The target was a DoxX family protein, possibly a single domain of it. Its binding site was almost entirely helical, combining hydrophobic side chains and small glycines with a scattering of lysines and glutamates.

Target sequence: MSLPALILRGTAGAFLLQSGWGKKDLPKKGYEGLQEMAKTGVPQVADLDPTVFGKVLAYGELGLGGALLTPVVSNRLAGLGLTAFSAGMLTMYFRNDEMTQDDGIRPSAKGVTLAKDSWLLAIGLALFFLKDKKKAKKDRKKKRKAEAKRSEDN

The starting design was an 87-residue minibinder that met this site with two helices.

Starting sequence: HLIILRRIRRLRRILRLAMMYYYLDYKENRAFIEYLVLKLEYKKAKEEGSEEGAKKAEKLKKEMEKVDKRMERIQRRERRILRLIAQ

Backbone model:
């Protein structure tokens, strides 16, 4: 794992672990509030019991945070998961007029909290496009083999 | 040698500031959830259409304003932390 990947995954992973930890033991009213906001971005969540929704969200964040912190999960897979999560959160931002100013882009005071998910989206995309150590080693091997073949043909 | 010590001290400072930012973000998110609960209760009170519902809605709106101010204070502190990290 490269130093850039360690920094990005470490910070984003810690962030999600803290976020999930803060949601895992909310009272039912807290889950109802979160579900009401989530409905603006993903209407299908309205069909869930609020506690089931809230627990799935909390442990989903814990799971994604854990996946970001473990080297077993590749940069590409971790980046994909983080991108998908942050994109989902940003739908609540753009589809909820309360979260943006009149231009529909700049955050209102309330929207600043959700606008931070754009940072997670950026981190997710960066991880998705980072080269893996294994792929870089494979590419070097292919280059050496191609160079050796050229020398033989000359 | 002095370059290595300066890098270690800078890392320690950045980690300390990052931990403060995470703590403030945690508090901001808890305040945001509190706002969402109050907003839901406000909607229910308004939908009652009664005099008691209107009275309750006004009280809830004042509580929402208090939470908004608390979130803004937290956000100002977060911006200060980010500026300090950038130095």
């Amino acid at each position: 794992m490269s130093l850039p990947a360690l920094i990005l995954r470490g910070t984003a992973g810690a962030f999600l672990l803290q976020s999930g930890w803060g949601k895992k033991d909310l009272p039912k009213k807290g889950y109802e509030g979160l579900q009401e906001m989530a409905k603006t971005g993903v209407p299908q969540v309205a069909d869930l019991d609020p506690t089931v929704f809230g627990k799935v969200l909390a442990y989903g964040e814990l799971g994604l945070g854990g996946a970001l912190l473990t080297p077993v999960v590749s940069n590409r897979l971790a980046g994909l998961g983080l991108t998908a999560f942050s994109a989902g959160m940003l739908t609540m931002y753009f589809r909820n007029d309360e979260m943006t100013q009149d231009d529909g882009i700049r955050p209102s005071a309330k929207g600043v909290t959700l606008a931070k998910d754009s940072w997670l989206l950026a981190i997710g995309l960066a991880l998705f496009f980072l080269k893996d150590k294994k792929k870089a080693k494979k590419d070097r091997k292919k280059k050496r083999k191609a160079e050796a073949k050229r020398s033989e043909d000359n | 040698h002095l370059i290595i010590l300066r890098r270690i001290r800078r890392l320690r400072r950045i980690l300390r500031l990052a931990m403060m930012y995470y703590y403030l973000d945690y508090k901001e998110n808890r305040a945001f959830i509190e706002y969402l609960v109050l907003k839901l209760e406000y909607k229910k009170a308004k939908e009652e259409g009664s005099e008691e519902g209107a009275k309750k809605a006004e009280k809830l709106k004042k509580e929402m304003e208090k939470v908004d101010k608390r979130m803004e204070r937290i956000q100002r502190r977060e911006r200060r932390i980010l500026r300090l990290i950038a130095q």

All structures and outcomes here were predicted by a model, and none was tested experimentally. Each step edited the template, meaning the best design up to that point, and was judged against it.

## Step 1: N29E

N29E, in the first helix, gave a better predicted binder and became the template. Asn29 had only grazed the target's Thr113, whereas glutamate hydrogen-bonded to the target's Ser19 and formed a salt bridge with its Lys23. These gains apparently outweighed the nearby negative charge of target Glu61 and the loss of binder Tyr21's contact with target Trp119.

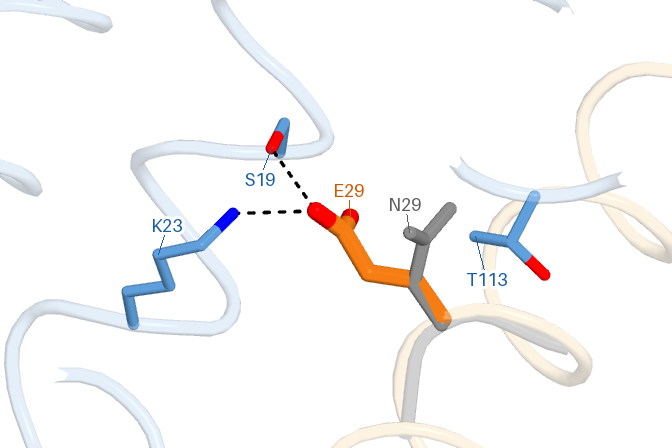
N29E is shown beside target Ser19, Lys23 and Thr113, with the old side chain gray, the new one orange and target residues blue. These views use one predicted model apiece and draw its polar contacts as dashes; the description keeps to bonds found in a majority of the models.

## Step 2: R30M, V37A, Q75N

Together, R30M, V37A and Q75N made a better predicted binder, and all three were carried forward. Met30 rested against target Gly22, replacing arginine's hydrogen bond to that backbone. Ala37 still touched target Lys29. In the second helix, Asn75 stayed against target Val112 but lost glutamine's bond to the backbone of target Ala109. Binder Tyr21 also regained target Trp119. No single edit could be credited.

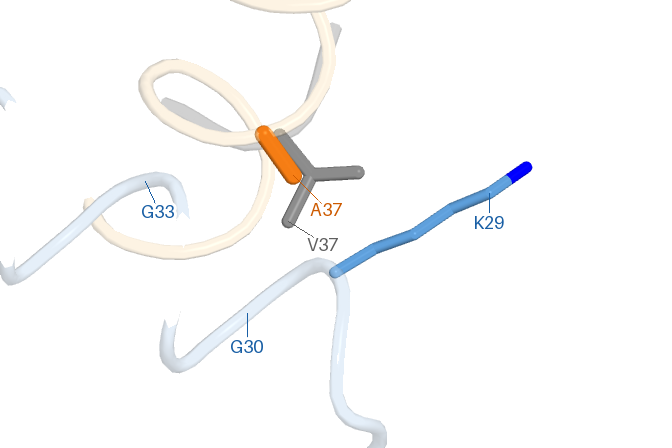
V37A is shown near target Lys29, Gly30 and Gly33.

## Step 3: D25S, L36F, D68V

The combination of D25S, L36F and D68V was a poorer predicted binder. Ser25 left target Phe15 and reduced a salt bridge with target Lys116 to a hydrogen bond. Phe36 reached the target's Met99 but lost its Leu34, and Val68 could only lean on target Lys110, where aspartate had paired charges. Any of these could have contributed.

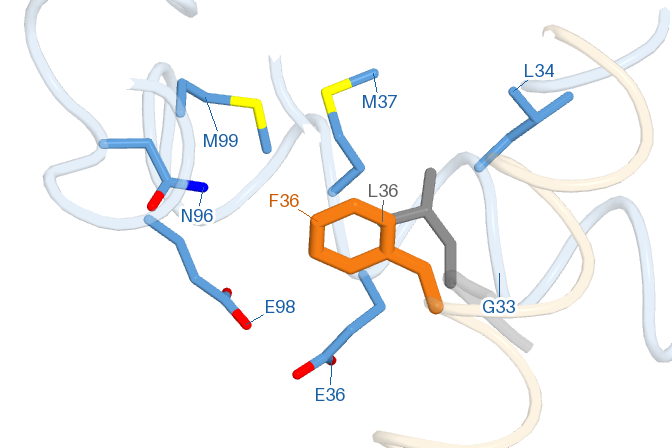
L36F is shown among target Gly33, Leu34, Met37 and Met99.

## Step 4: E29Y, N75W, L82W

With E29Y, N75W and L82W, the design became a much poorer predicted binder. Tyr29 hydrogen-bonded to target Lys23 but gave up the salt bridge and the bond to target Ser19. Trp75 merely kept the contact with target Val112, and Trp82 lost leucine's faint touch on target Trp119. Undoing the polar gains of step 1 was a plausible cause.

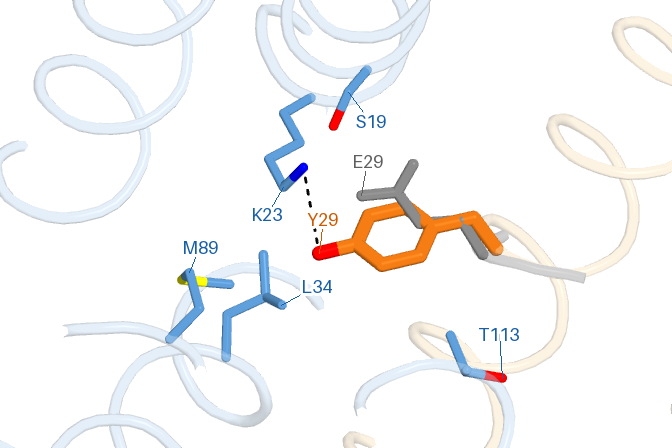
E29Y is shown with target Ser19, Lys23 and Thr113.

## Step 5: K61R

K61R left the design an equally good predicted binder, and the template stayed. Neither side chain at this second-helix position made steady contact with the target, and the charge was conserved.

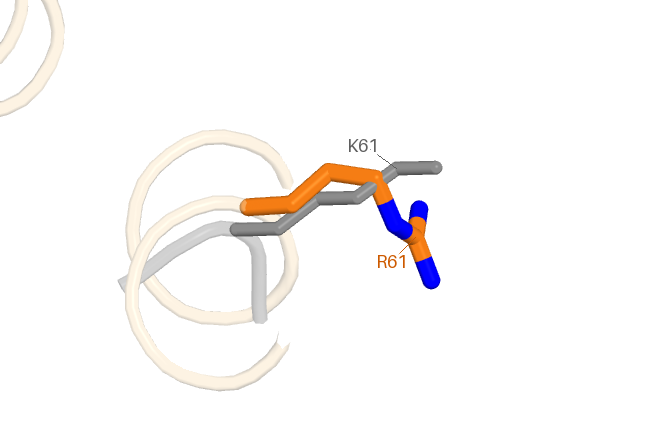
K61R is shown with no target residue close enough to draw.

## Step 6: F32T, L36F

Pairing F32T with L36F produced a much poorer predicted binder. Phe32 had nestled among the target's Met37, Met99, Lys110, Thr113 and Leu114, a patch that threonine hardly reached. Phe36 again lost target Leu34. Removing the large ring at position 32 probably left a hydrophobic surface uncovered, which extra bulk one turn away did not remedy.

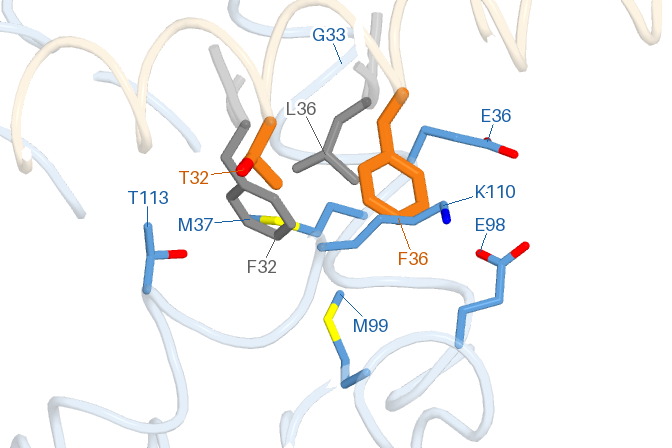
F32T and L36F are shown with target Gly33, Met37, Met99, Lys110 and Thr113.

## Step 7: D25T, K59R, V67A

D25T, K59R and V67A yielded a comparable predicted binder and were not kept. Thr25 stayed against target Phe15 and traded the salt bridge with target Lys116 for a hydrogen bond to target Gln18, suggesting that this bridge was dispensable. Binder positions 59 and 67 had no lasting target contact.

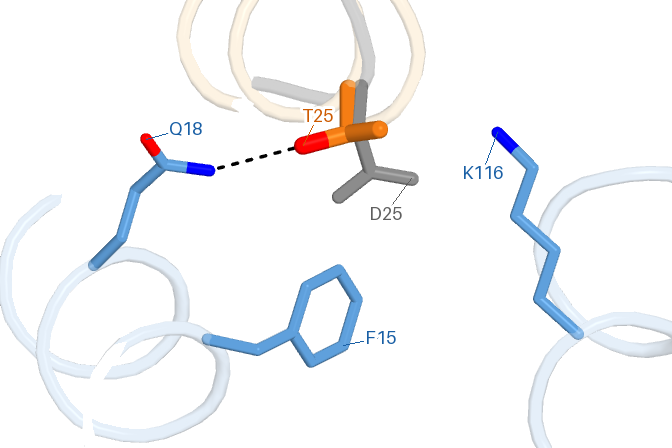
D25T is shown near target Phe15, Gln18 and Lys116.

## Step 8: A37I

After A37I, the design was neither a better nor a poorer predicted binder, so alanine stayed. Isoleucine added target Gly30 to the existing contact with target Lys29, but binder Phe32 slipped off target Thr113 and Leu114. The gain and loss may have cancelled.

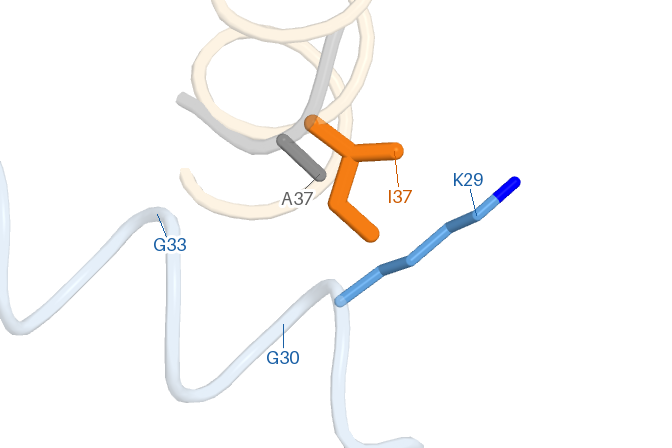
A37I is shown beside target Lys29, Gly30 and Gly33.

## Step 9: E29R, F32D, I33M

E29R, F32D and I33M resulted in a much poorer predicted binder. The model could not place it reliably, so only the old contacts offered clues. Arginine put a positive charge where Glu29 had paired with target Lys23, and aspartate put a negative one where Phe32 had covered hydrophobic side chains. Methionine replaced Ile33, which had fitted against target Lys23, Leu26, Gly30 and Leu34.

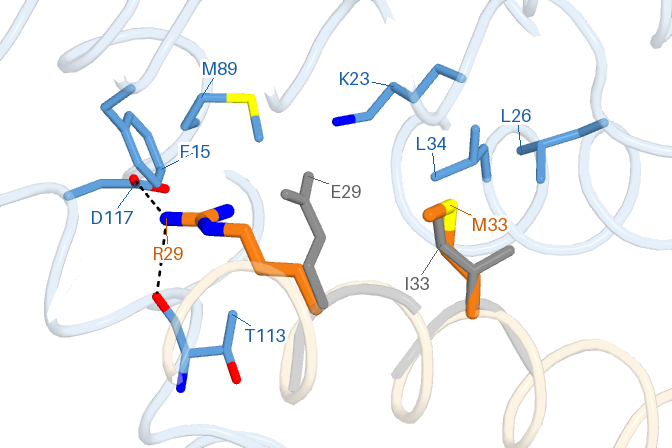
E29R and I33M are shown with target Lys23, Leu26, Leu34 and Thr113.

## Step 10: L36F, D68V

Combining L36F and D68V gave a poorer predicted binder. As in step 3, Phe36 exchanged target Leu34 for Met99, and Val68 lost the salt bridge to target Lys110. D25S was therefore not needed for that earlier decline, though the other two edits remained unseparated.

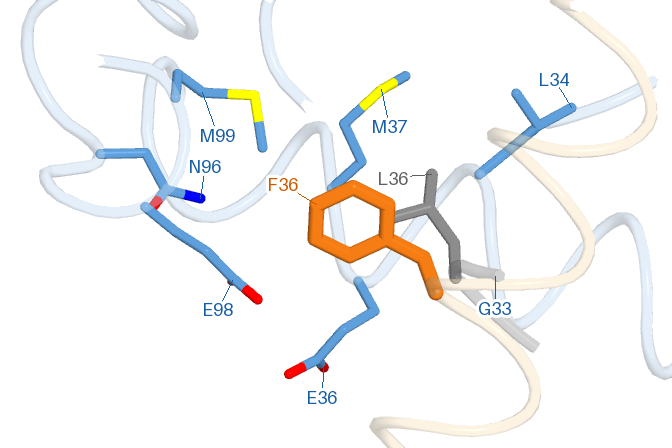
L36F is shown near target Gly33, Leu34, Met37 and Met99.

## Step 11: L2H, K39H

The design carrying L2H and K39H was a similar predicted binder and was set aside. Binder position 2 made no steady target contact. His39 still lay against target Glu98, with a hydrogen bond apparently standing in adequately for lysine's salt bridge.

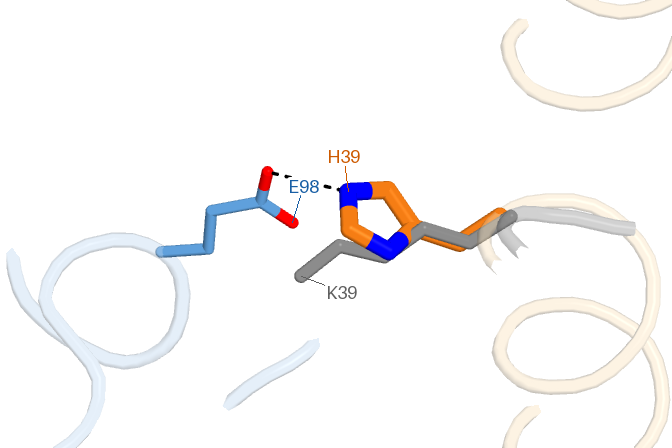
K39H is shown beside target Glu98.

## Step 12: E72D

E72D made for an essentially unchanged predicted binder and was not adopted. The shorter acid on the second helix still touched target Ala109. Binder Asn75 gained a hydrogen bond to that alanine's backbone, without evident benefit.

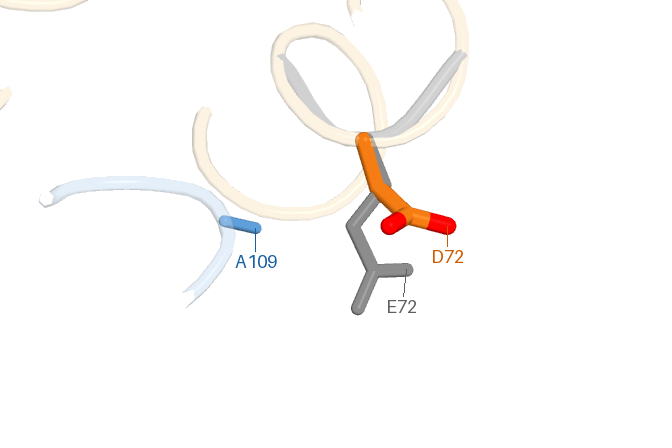
E72D is shown next to target Ala109.

## Step 13: Y26S, L36F, D68K

Y26S, L36F and D68K added up to a much poorer predicted binder. Ser26 scarcely reached target Gln18, on which tyrosine had rested, and Phe36 once more lost target Leu34. Lys68 replaced the salt-bridge partner of target Lys110 with a like charge and hardly touched it. Lost packing and charge repulsion may both have contributed.

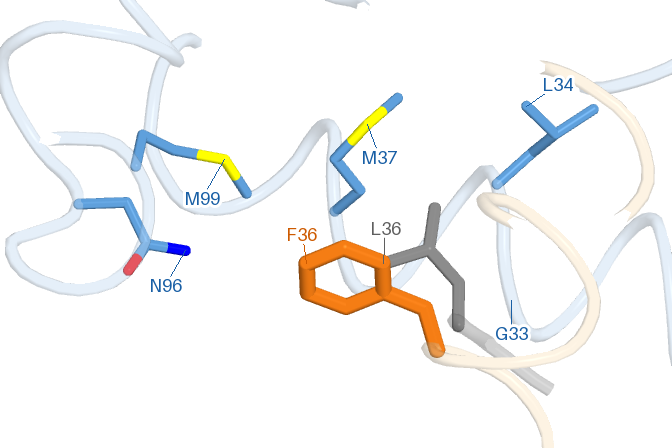
L36F is shown with target Gly33, Leu34, Met37 and Met99.

## Step 14: L40V

L40V gave an equivalent predicted binder, leaving the template in place. The smaller valine kept contact with the target's Glu36 but not its Glu32, which instead paired with binder Lys44, perhaps in compensation.

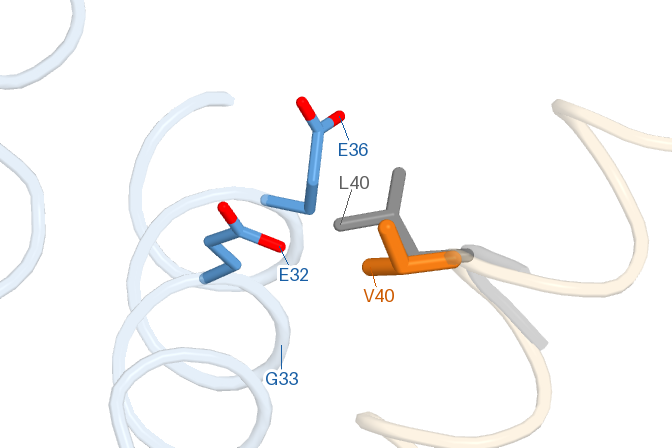
L40V is shown near target Glu32, Gly33 and Glu36.

## Step 15: D25S, M71L

With D25S and M71L, the design was a better predicted binder and became the template. Ser25 again left target Phe15 and hydrogen-bonded to target Lys116. On the second helix, Leu71 touched target Ala109 as well as methionine's partner, Lys110. Binder Glu28 and Asn75 gained hydrogen bonds to the backbones of target Thr113 and Ala109, respectively. A snugger fit along this target helix was a possible explanation, though neither edit was tested alone.

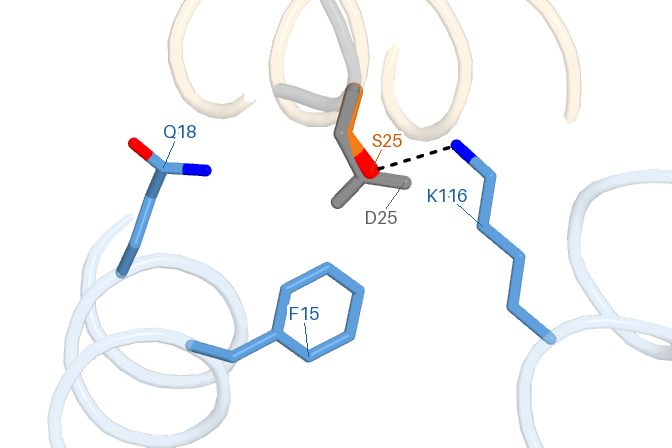
D25S is shown with target Phe15, Gln18 and Lys116.

## Step 16: E34D, E47A

E34D and E47A led to a comparable predicted binder and were dropped. Neither first-helix position touched the target steadily, before or after. Binder Glu41 came near the like-charged target Glu32 at no apparent cost.

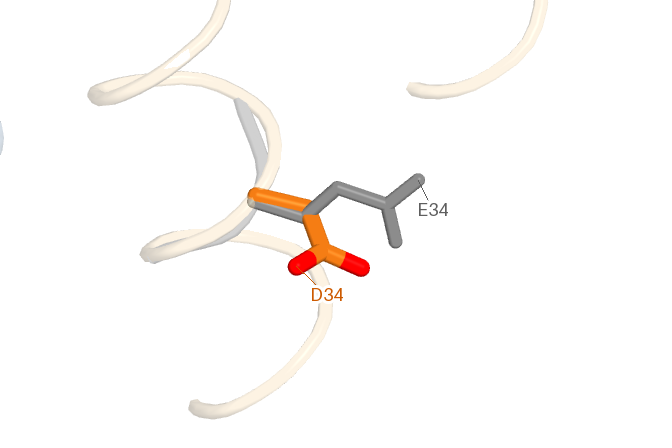
E34D is shown with no target residue near enough to draw.

## Step 17: I33Q, Y35H, K39G

The set I33Q, Y35H and K39G proved a much poorer predicted binder. Polar Gln33 only brushed target Leu26 and Leu34, against which isoleucine had fitted. His35 kept target Lys110 but lost tyrosine's hydrogen bond to target Glu98, and Gly39 abandoned that glutamate too. Weaker hydrophobic packing, the loss of both partners of Glu98 and glycine's tendency to loosen helices were all plausible causes.

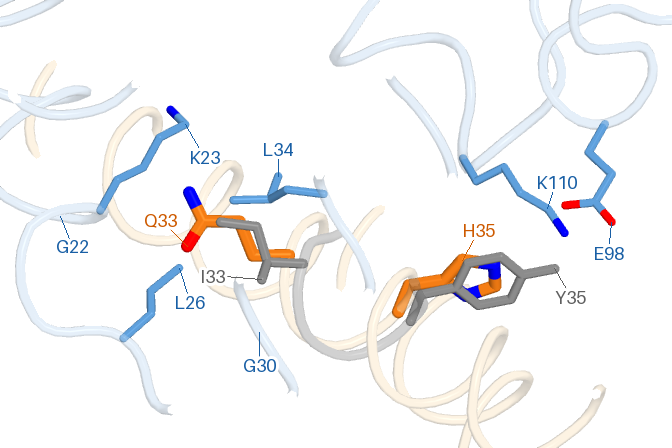
I33Q and Y35H are shown with target Leu26, Leu34, Glu98 and Lys110.

## Step 18: I33R, A37Q, L71W

I33R, A37Q and L71W made the design a much poorer predicted binder. No dependable bound structure emerged. Arginine may have clashed with the leucines and Lys23 that the target had presented to Ile33. Glutamine and tryptophan also added bulk where Ala37 had met target Lys29 and Leu71 had met target Ala109 and Lys110.

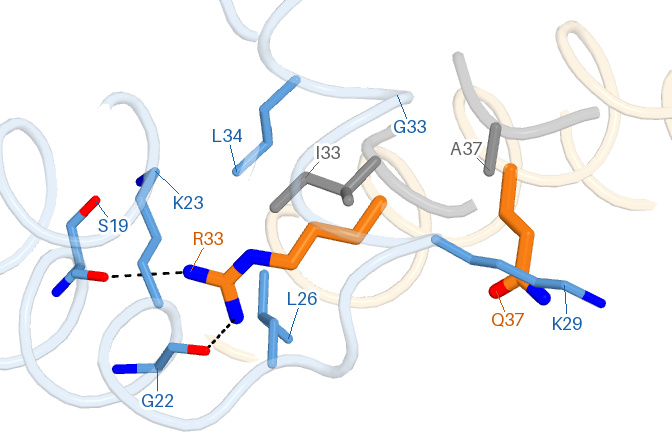
I33R and A37Q are shown with target Lys23, Leu26, Lys29 and Leu34.

## The final design

The best design was the template from step 15, carrying D25S, N29E, R30M, V37A, M71L and Q75N. It was a much better predicted binder than the start, with a confidently modelled interface.

Final sequence: HLIILRRIRRLRRILRLAMMYYYLSYKEEMAFIEYLALKLEYKKAKEEGSEEGAKKAEKLKKEMEKVDKRLERINRRERRILRLIAQ

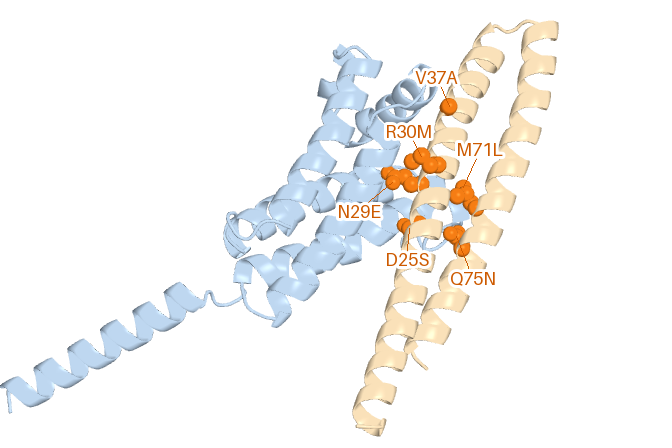
The final complex is shown with the target pale blue, the binder pale orange and the side chains that differ from the start as orange spheres.

## What this target wanted

The predictions favored a hydrophobic core on the binder's first helix: aromatic Phe32 against target Met37, Met99 and Leu114, branched Ile33 against target Leu26 and Leu34, and Leu36 against target Gly33, Leu34 and Met37. Every design that changed this core was a poorer predicted binder, although each carried several edits.

Around the core, the predictions favored polar complementarity. The clearest case was binder Glu29 facing target Ser19 and Lys23, the only improvement made by a lone edit. The best design also offered Asp68 to target Lys110, Tyr35 and Lys39 to target Glu98, and Tyr26 to target Gln18, with Leu71 lying against target Ala109. Binder positions 25, 37, 39, 40 and 72 tolerated modest substitutions.

The changes to avoid, on these predictions, were small or charged residues at binder position 32, polar ones at 33, phenylalanine at 36, loss of the acids at 29 and 68, and stripping target Glu98 of both its partners.